# Interface replacements in a minibinder against a Xanthomonadaceae transcriptional regulator

Target, a transcriptional regulator from Xanthomonadaceae: MVLTIGINMVFTIPMNPVEHAIEILGSAAALARACHQKPQAITRWRRSGRVPAHHAAAIESATGGTVSRHALRPDVFGAASDTQEVA

Starting binder: MPRHRRLSRREAEAVIRELRRRLREERGLDNAADENVQIEIFGLFYDALEEEAGLDEDIEDRFDRYFAKQELSSLSELIDAMDEFVERLVRGQ

Predicted starting complex, target first:
């Protein structure tokens, strides 16, 4: 549970998965373009730390898997700690 | 069933007043045709909305629908659209 380590949370790099995706993609506008969305959509996502579920897969793909759909929508896809690595 | 709080006129005016105050204090927001600048301006508007009126999921959904239809490329166009949006919330639209 990484959220509680934010004692100096103003410097907690990228606890919000949307902010993490923005950092990887280089800008908020780049995230908007990856999802084919207008700028205002990113504003809501940045605030909530969540995206519409169908954009979660696009963001996962655009970030090379670094920001997973599970991080973006745990309520839809389950938490990031699942065991999908079963071979 | 969209049961959400309508804004009072006082709340709507406060949102726009707070937005304008934040815009005057921010640096680097002078090119509102730039998508990153627009995203920052929308962030200020969302903050003003939350602080002065409050947000709920219905307001957020109306925000997305309203602004998806707008073609905005200047600060004045952004502010005018944001003012119209809060007026719609006053009218319950």
């Amino acid at each position: 549970m990484v959220l509680t380590i934010g004692i100096n949370m103003v410097f907690t790099i990228p606890m919000n998965p949307v902010e993490h995706a923005i950092e990887i993609l280089g800008s908020a506008a780049a995230l908007a373009r990856a999802c084919h969305q207008k700028p205002q959509a990113i504003t809501r996502w940045r605030r909530s730390g969540r995206v519409p579920a169908h954009h979660a897969a696009a963001i996962e793909s655009a970030t090379g898997g670094t920001v997973s759909r599970h991080a973006l929508r745990p309520d839809v896809f389950g938490a990031a700690s699942d065991t999908q690595e079963v071979a | 069933m969209p049961r959400h709080r309508r804004l009072s006129r006082r709340e709507a005016e406060a949102v726009i007043r707070e937005l304008r105050r934040r815009l005057r204090e921010e640096r680097g927001l002078d090119n509102a045709a730039d998508e990153n600048v627009q995203i920052e301006i929308f962030g200020l508007f969302y903050d003003a909305l939350e602080e002065e009126a409050g947000l709920d999921e219905d307001i957020e959904d109306r925000f997305d629908r309203y602004f998806a239809k707008q073609e905005l490329s200047s600060l004045s166009e952004l502010i005018d659209a944001m003012d119209e949006f809060v007026e719609r919330l006053v009218r319950g639209q």

All structures and binding outcomes below were computed, and none was measured.

Round 1. Q38Y/Y46Q/E50L was applied to the starting binder, the initial reference. Binder Q38 had packed against target P39 and Y46 against target T43 and R47, while E50 had a salt bridge to R47. The predicted result was poorer binding, and the reference was kept. No reliable complex emerged. Losing the ring and the charge beside target R47 may have mattered, but the replacements were not separated.

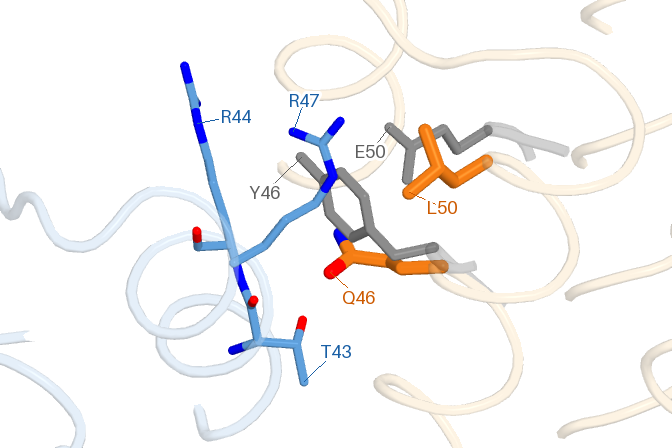
Y46Q/E50L near target T43, R44 and R47, with old side chains in gray, new ones in orange and target residues in blue. The close-ups each come from a single predicted structure, whose polar contacts are dashed; the text goes by what most predictions agree on, which may be fewer bonds.

Round 2. E60L/F67L/E71T replaced binder glutamates paired with target R44 and K38, respectively, and a phenylalanine resting on target Q40. With these replacements, the binder was predicted to be a much looser partner, and they were discarded. Its placement was uncertain, possibly because it had given up both charge pairing and aromatic surface.

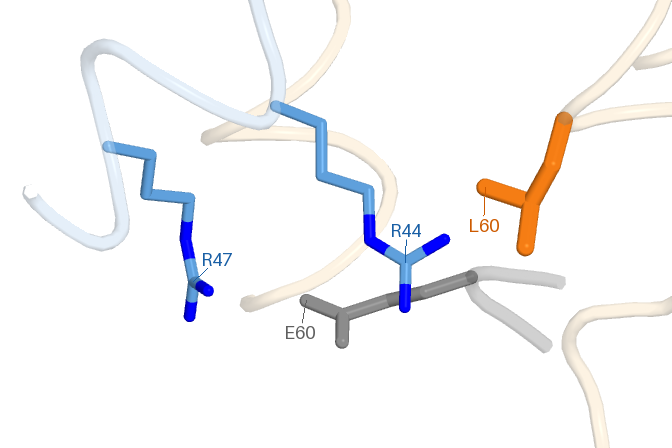
E60L near target R44 and R47, with the variant superposed on the reference pose.

Round 3. In I39L/E40L/E50N, the original isoleucine had contacted target A28, A29, P39 and I42, and the glutamates had paired with target R46 and R47, respectively. The variant was predicted to bind less readily and was dropped. Without a dependable pose, the altered shape at binder position 39 could not be distinguished from the lost charges as a cause.

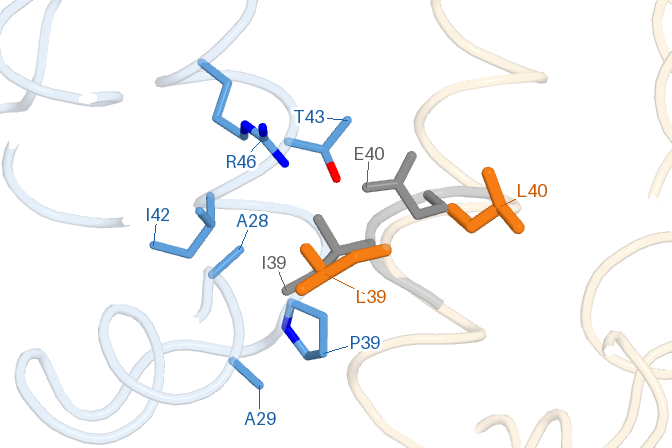
I39L/E40L near target A28, A29, P39, I42, T43 and R46.

Round 4. N36D/E60K/A68N changed binder N36, hydrogen-bonded to the backbone of target A28 and A29; E60, paired with target R44; and A68, whose backbone bonded to target K38. Predicted affinity increased, and the variant became the reference. D36 kept the A29 bond, K60 lay against R44, N68 hydrogen-bonded to target Q40, and binder E57 gained a salt bridge to R44. Aspartate may suit the backbone NH groups exposed where the target helix begins, although no replacement could be credited alone.

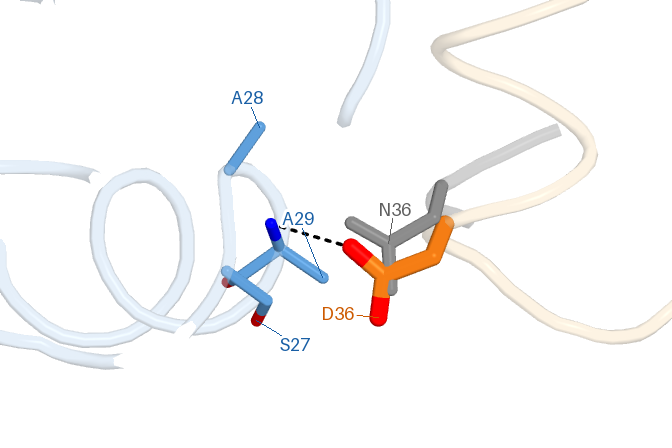
N36D near target S27, A28 and A29.

Round 5. D36E/D61F lengthened the binder acid bonded to target A29 and replaced another paired with target R44. On balance, predicted binding was essentially unaffected, and the reference stood. E36 reached the backbone of target A28 and A29, while F61 found no lasting contact. Binder E57 also lost R44, but added packing by binder F42, Y46 and F63 may have compensated.

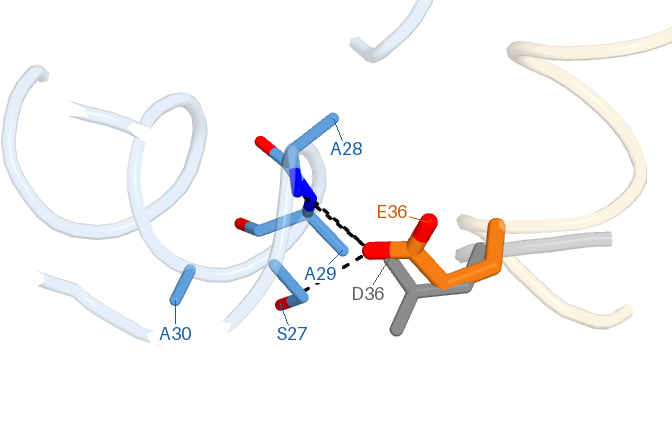
D36E near target S27, A28, A29 and A30.

Round 6. E50Q/D64Y/E71A removed binder acids paired with target R44 (D64) and K38 (E71); E50 had no persistent contact in this reference. The target was predicted to hold this variant far more loosely, and it was not retained. No trustworthy pose was obtained. The missing salt bridges were a plausible cause, as was the bulk of tyrosine.

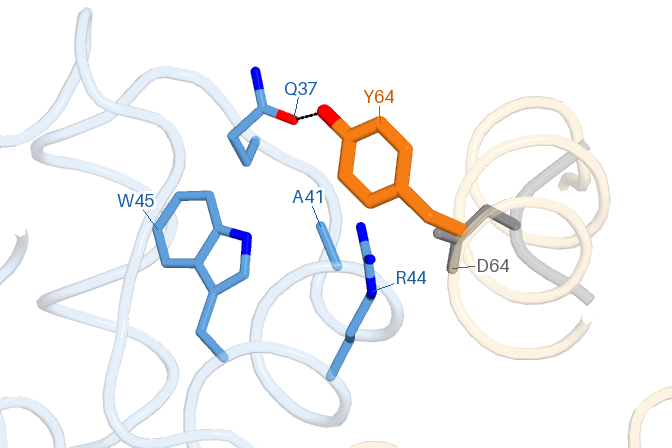
D64Y near target Q37, A41, R44 and W45.

Round 7. D61F/F63Q replaced the binder aspartate paired with target R44 and the ring packed against target Q40. The binder was now predicted to engage the target less readily, so the reference remained. F61 again lacked stable contact, Q63 only grazed Q40, and binder E57 lost R44. Because D61F had been tolerated alongside D36E, the loss of nonpolar packing at position 63 was the likelier cause.

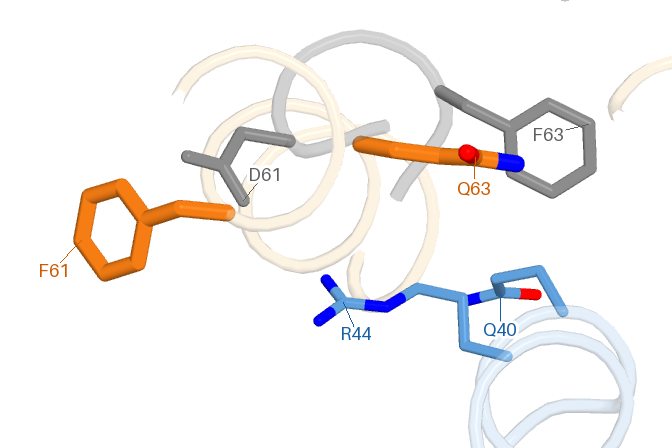
D61F/F63Q near target Q40 and R44.

Round 8. E35L/L44I changed binder E35, which had paired with target R33 and touched P39, and binder L44, which had no regular target contact. Predicted affinity rose sharply, and this variant became the reference. L35 packed against target A29, A32 and P39, while I44 stayed out of contact. Binder F42 gained packing on target P39 and T43, and the backbone of binder I39 bonded to T43, although binder E57 and D61 lost target R44. Covering the nonpolar patch with leucine probably outweighed the lost salt bridges, but an indirect contribution from I44 could not be excluded.

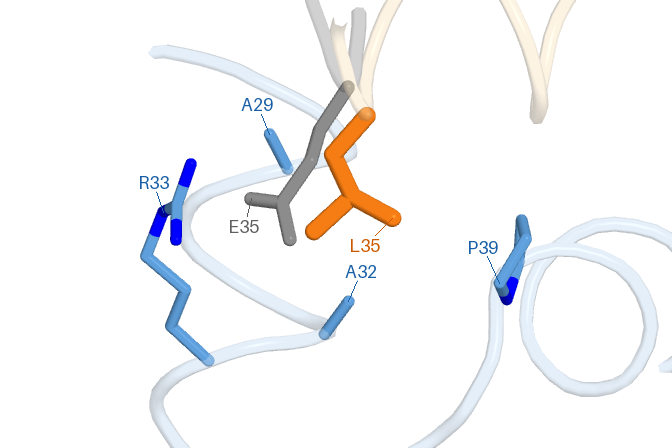
E35L near target A29, A32, R33 and P39.

Round 9. D47R reversed the charge of a binder residue that formed a salt bridge with target R47 in the new reference. The computed outcome was much poorer binding, and the replacement was rejected. The new arginine sat close to the target's, suggesting repulsion that a regained salt bridge from binder E50 to target R47 could not offset.

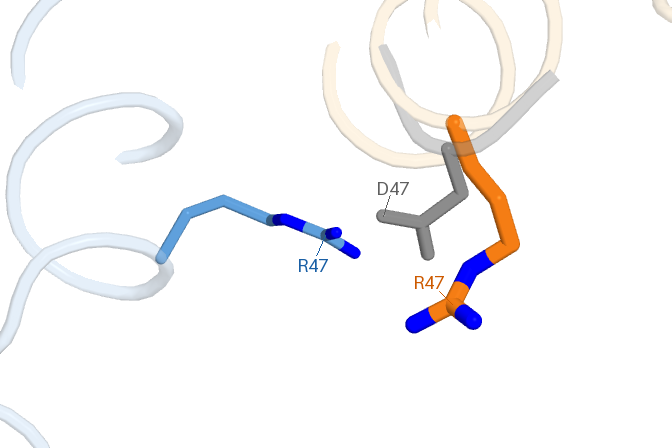
D47R near target R47.

Round 10. F63L replaced a binder ring then packed against target Q40 and R44. With leucine in place, the binder was predicted to be a tighter partner, and it became the reference. L63 touched only Q40, and binder E57 and D61 regained their salt bridges to R44, though some contacts of binder D64 and N68 were lost. Leucine may have left room for the arginine to meet these acids while preserving the nonpolar packing that glutamine had lacked.

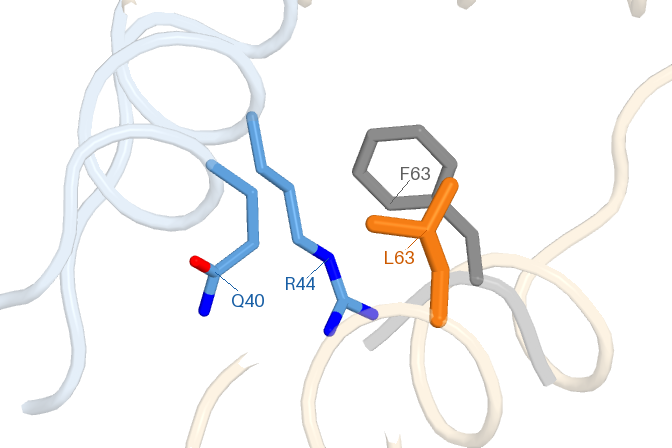
F63L near target Q40 and R44.

Round 11. F42V shrank the binder side chain lying across target P39, Q40 and T43. The variant was predicted to bind far less readily and was set aside. V42 still touched Q40 and T43 but no longer reached P39. As the only replacement, it suggested that the broad ring was needed to span this surface.

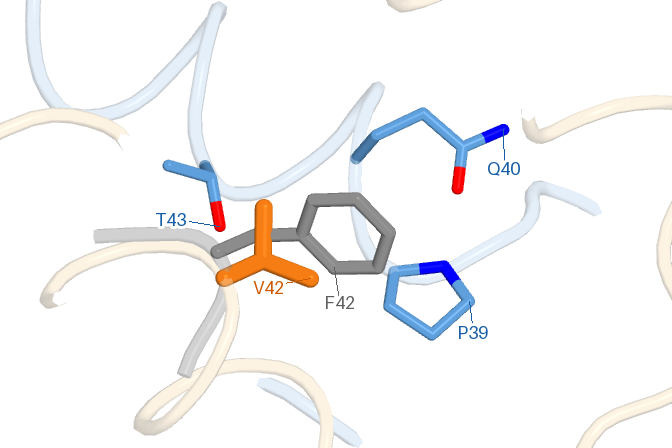
F42V near target P39, Q40 and T43.

Round 12. L63I/F67Y/Q70I altered binder residues packed against target Q40 (L63 and F67) or bonded through the backbone to target K38 (Q70). Predicted affinity decreased, leaving the reference in place. All of these contacts persisted, so they did not explain the decline.

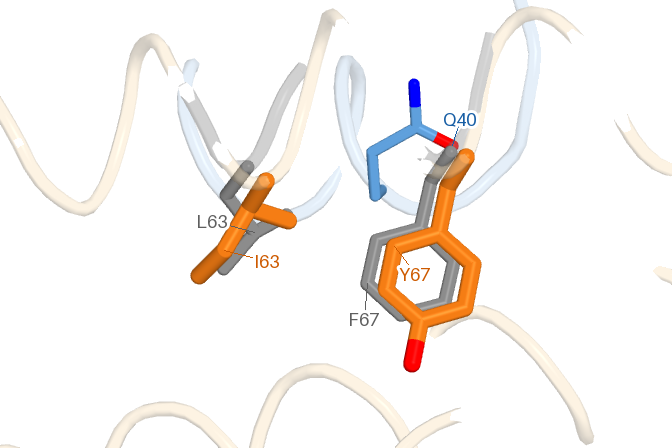
L63I/F67Y near target Q40.

Round 13. F42A/E57W/D61E replaced the binder ring over target P39, Q40 and T43, together with acids paired with target R44. The overall prediction was much poorer binding, and none was carried forward. A42 touched only P39, neither W57 nor E61 held a contact, and binder N68 lost its bond to target Q40. The result agreed with a need for bulk at position 42, though the lost salt bridges may also have contributed.

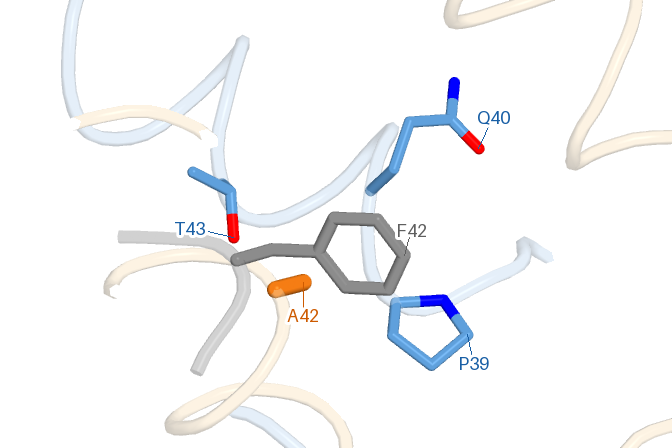
F42A near target P39, Q40 and T43.

Round 14. Y46Q/Q70W/E71D changed binder Y46, which lay against target T43, R44 and R47, and the loop residues holding target K38 by a backbone bond (Q70) and a salt bridge (E71). These replacements were predicted to make a far looser partner and were discarded. The binder could not be placed reliably. Y46Q had also featured in round 1, which pointed to the ring's importance without isolating it.

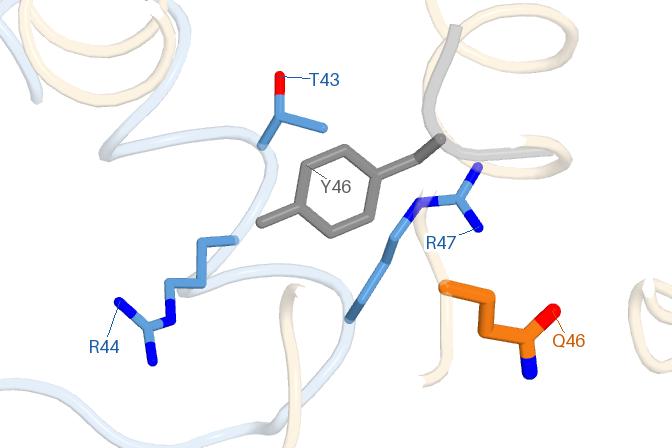
Y46Q near target T43, R44 and R47, with the variant superposed on the reference pose.

Round 15. E40N/D64R replaced binder E40, by then without a consistent target contact, and D64, which paired with target R44. The binder was predicted to associate much less readily, and the reference was kept. N40 made no lasting contact, while R64 pressed its positive charge against R44, which lost its contacts with binder E57, K60 and D61. Repulsion probably disrupted this cluster.

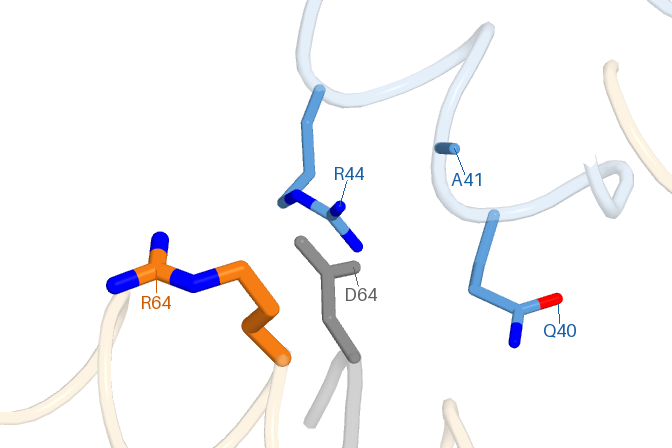
D64R near target Q40, A41 and R44.

Round 16. I39V trimmed the binder residue packed against target A28, P39 and I42 and bonded through its backbone to target T43. Predicted affinity was roughly maintained, and the reference was unchanged. Valine kept all these contacts, suggesting that isoleucine's extra carbon added little.

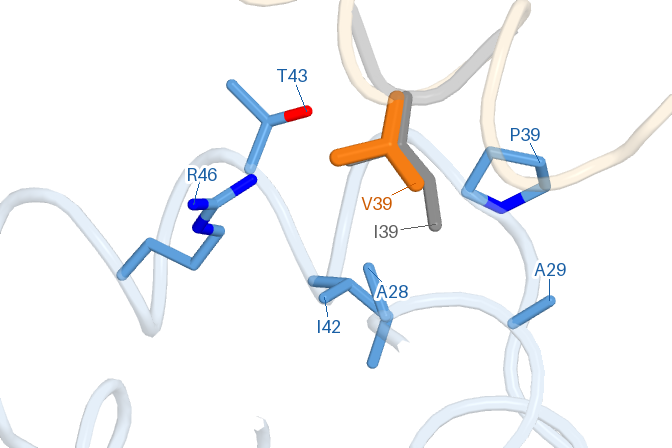
I39V near target A28, A29, P39, I42, T43 and R46.

Round 17. L35F/F42M/F67V exchanged the binder's nonpolar residues on target A29, A32 and P39 (L35), on P39, Q40 and T43 (F42), and on Q40 (F67). The net prediction was much poorer binding, and the variant was dropped. No credible pose was found. Since all the new side chains were also nonpolar, shape appeared to matter as well as hydrophobicity.

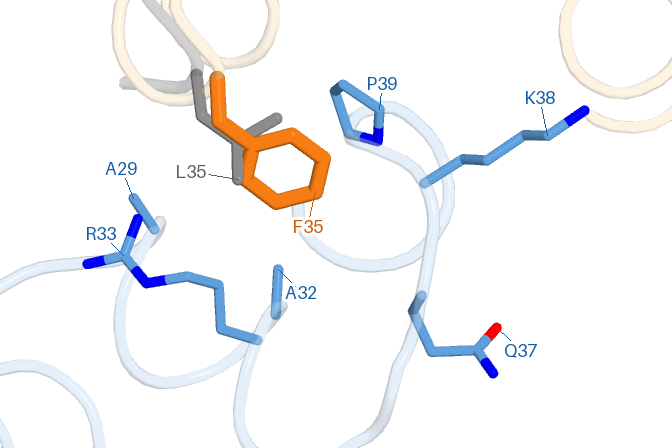
L35F near target A29, A32, R33, Q37, K38 and P39.

Round 18. K60L replaced the binder lysine resting against target R44. The variant was predicted to be an essentially unchanged partner and was not adopted. L60 packed against R44 too, and binder Y46 and D64 gained hydrogen bonds to target Q40. Position 60 thus seemed not to require a charge, making E60L a less likely cause of the decline in round 2.

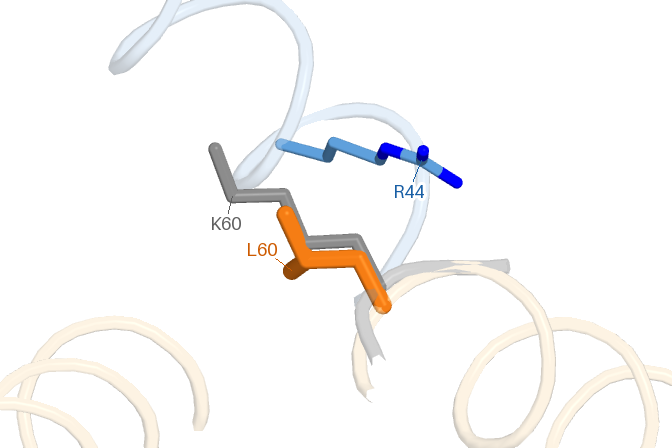
K60L near target R44.

The best design overall came from round 10 and carried E35L/N36D/L44I/E60K/F63L/A68N. It had a confidently modelled interface and was predicted to bind far better than the starting binder.

Final binder: MPRHRRLSRREAEAVIRELRRRLREERGLDNAADLDVQIEIFGIFYDALEEEAGLDEDIKDRLDRYFNKQELSSLSELIDAMDEFVERLVRGQ

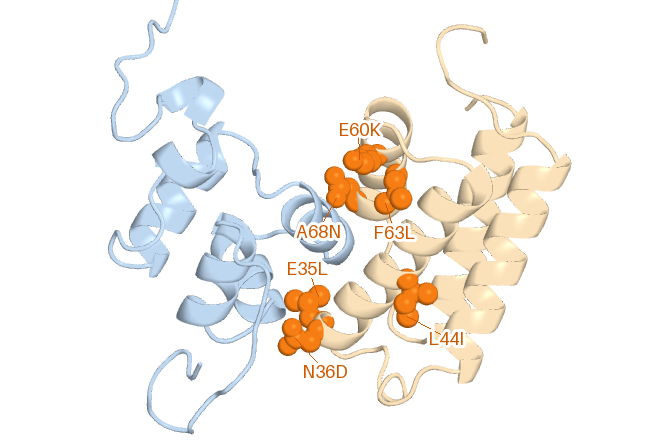
The final complex, with the target in pale blue, the binder in pale orange and side chains that differ from the start as orange spheres.

The predictions favored well-fitted nonpolar side chains over the target surface formed by A28, A29, A32, P39, Q40, I42 and T43. On the binder, this meant leucine at 35, isoleucine or valine at 39, phenylalanine at 42, and leucine rather than phenylalanine at 63. Binder Y46 and F67 also appeared worth keeping, although they were changed only in combinations.

Around this surface, the predictions favored an acid at binder position 36 for the backbone of target A28 and A29, and acids facing the target's basic residues: D47 for R47, D64 with E57 and D61 for R44, and, less certainly, E71 for K38. Binder D61 could be replaced in one combination, and position 60 accepted lysine or leucine. The changes most clearly disfavored were a small side chain at binder position 42 and an arginine at 47 or, probably, 64.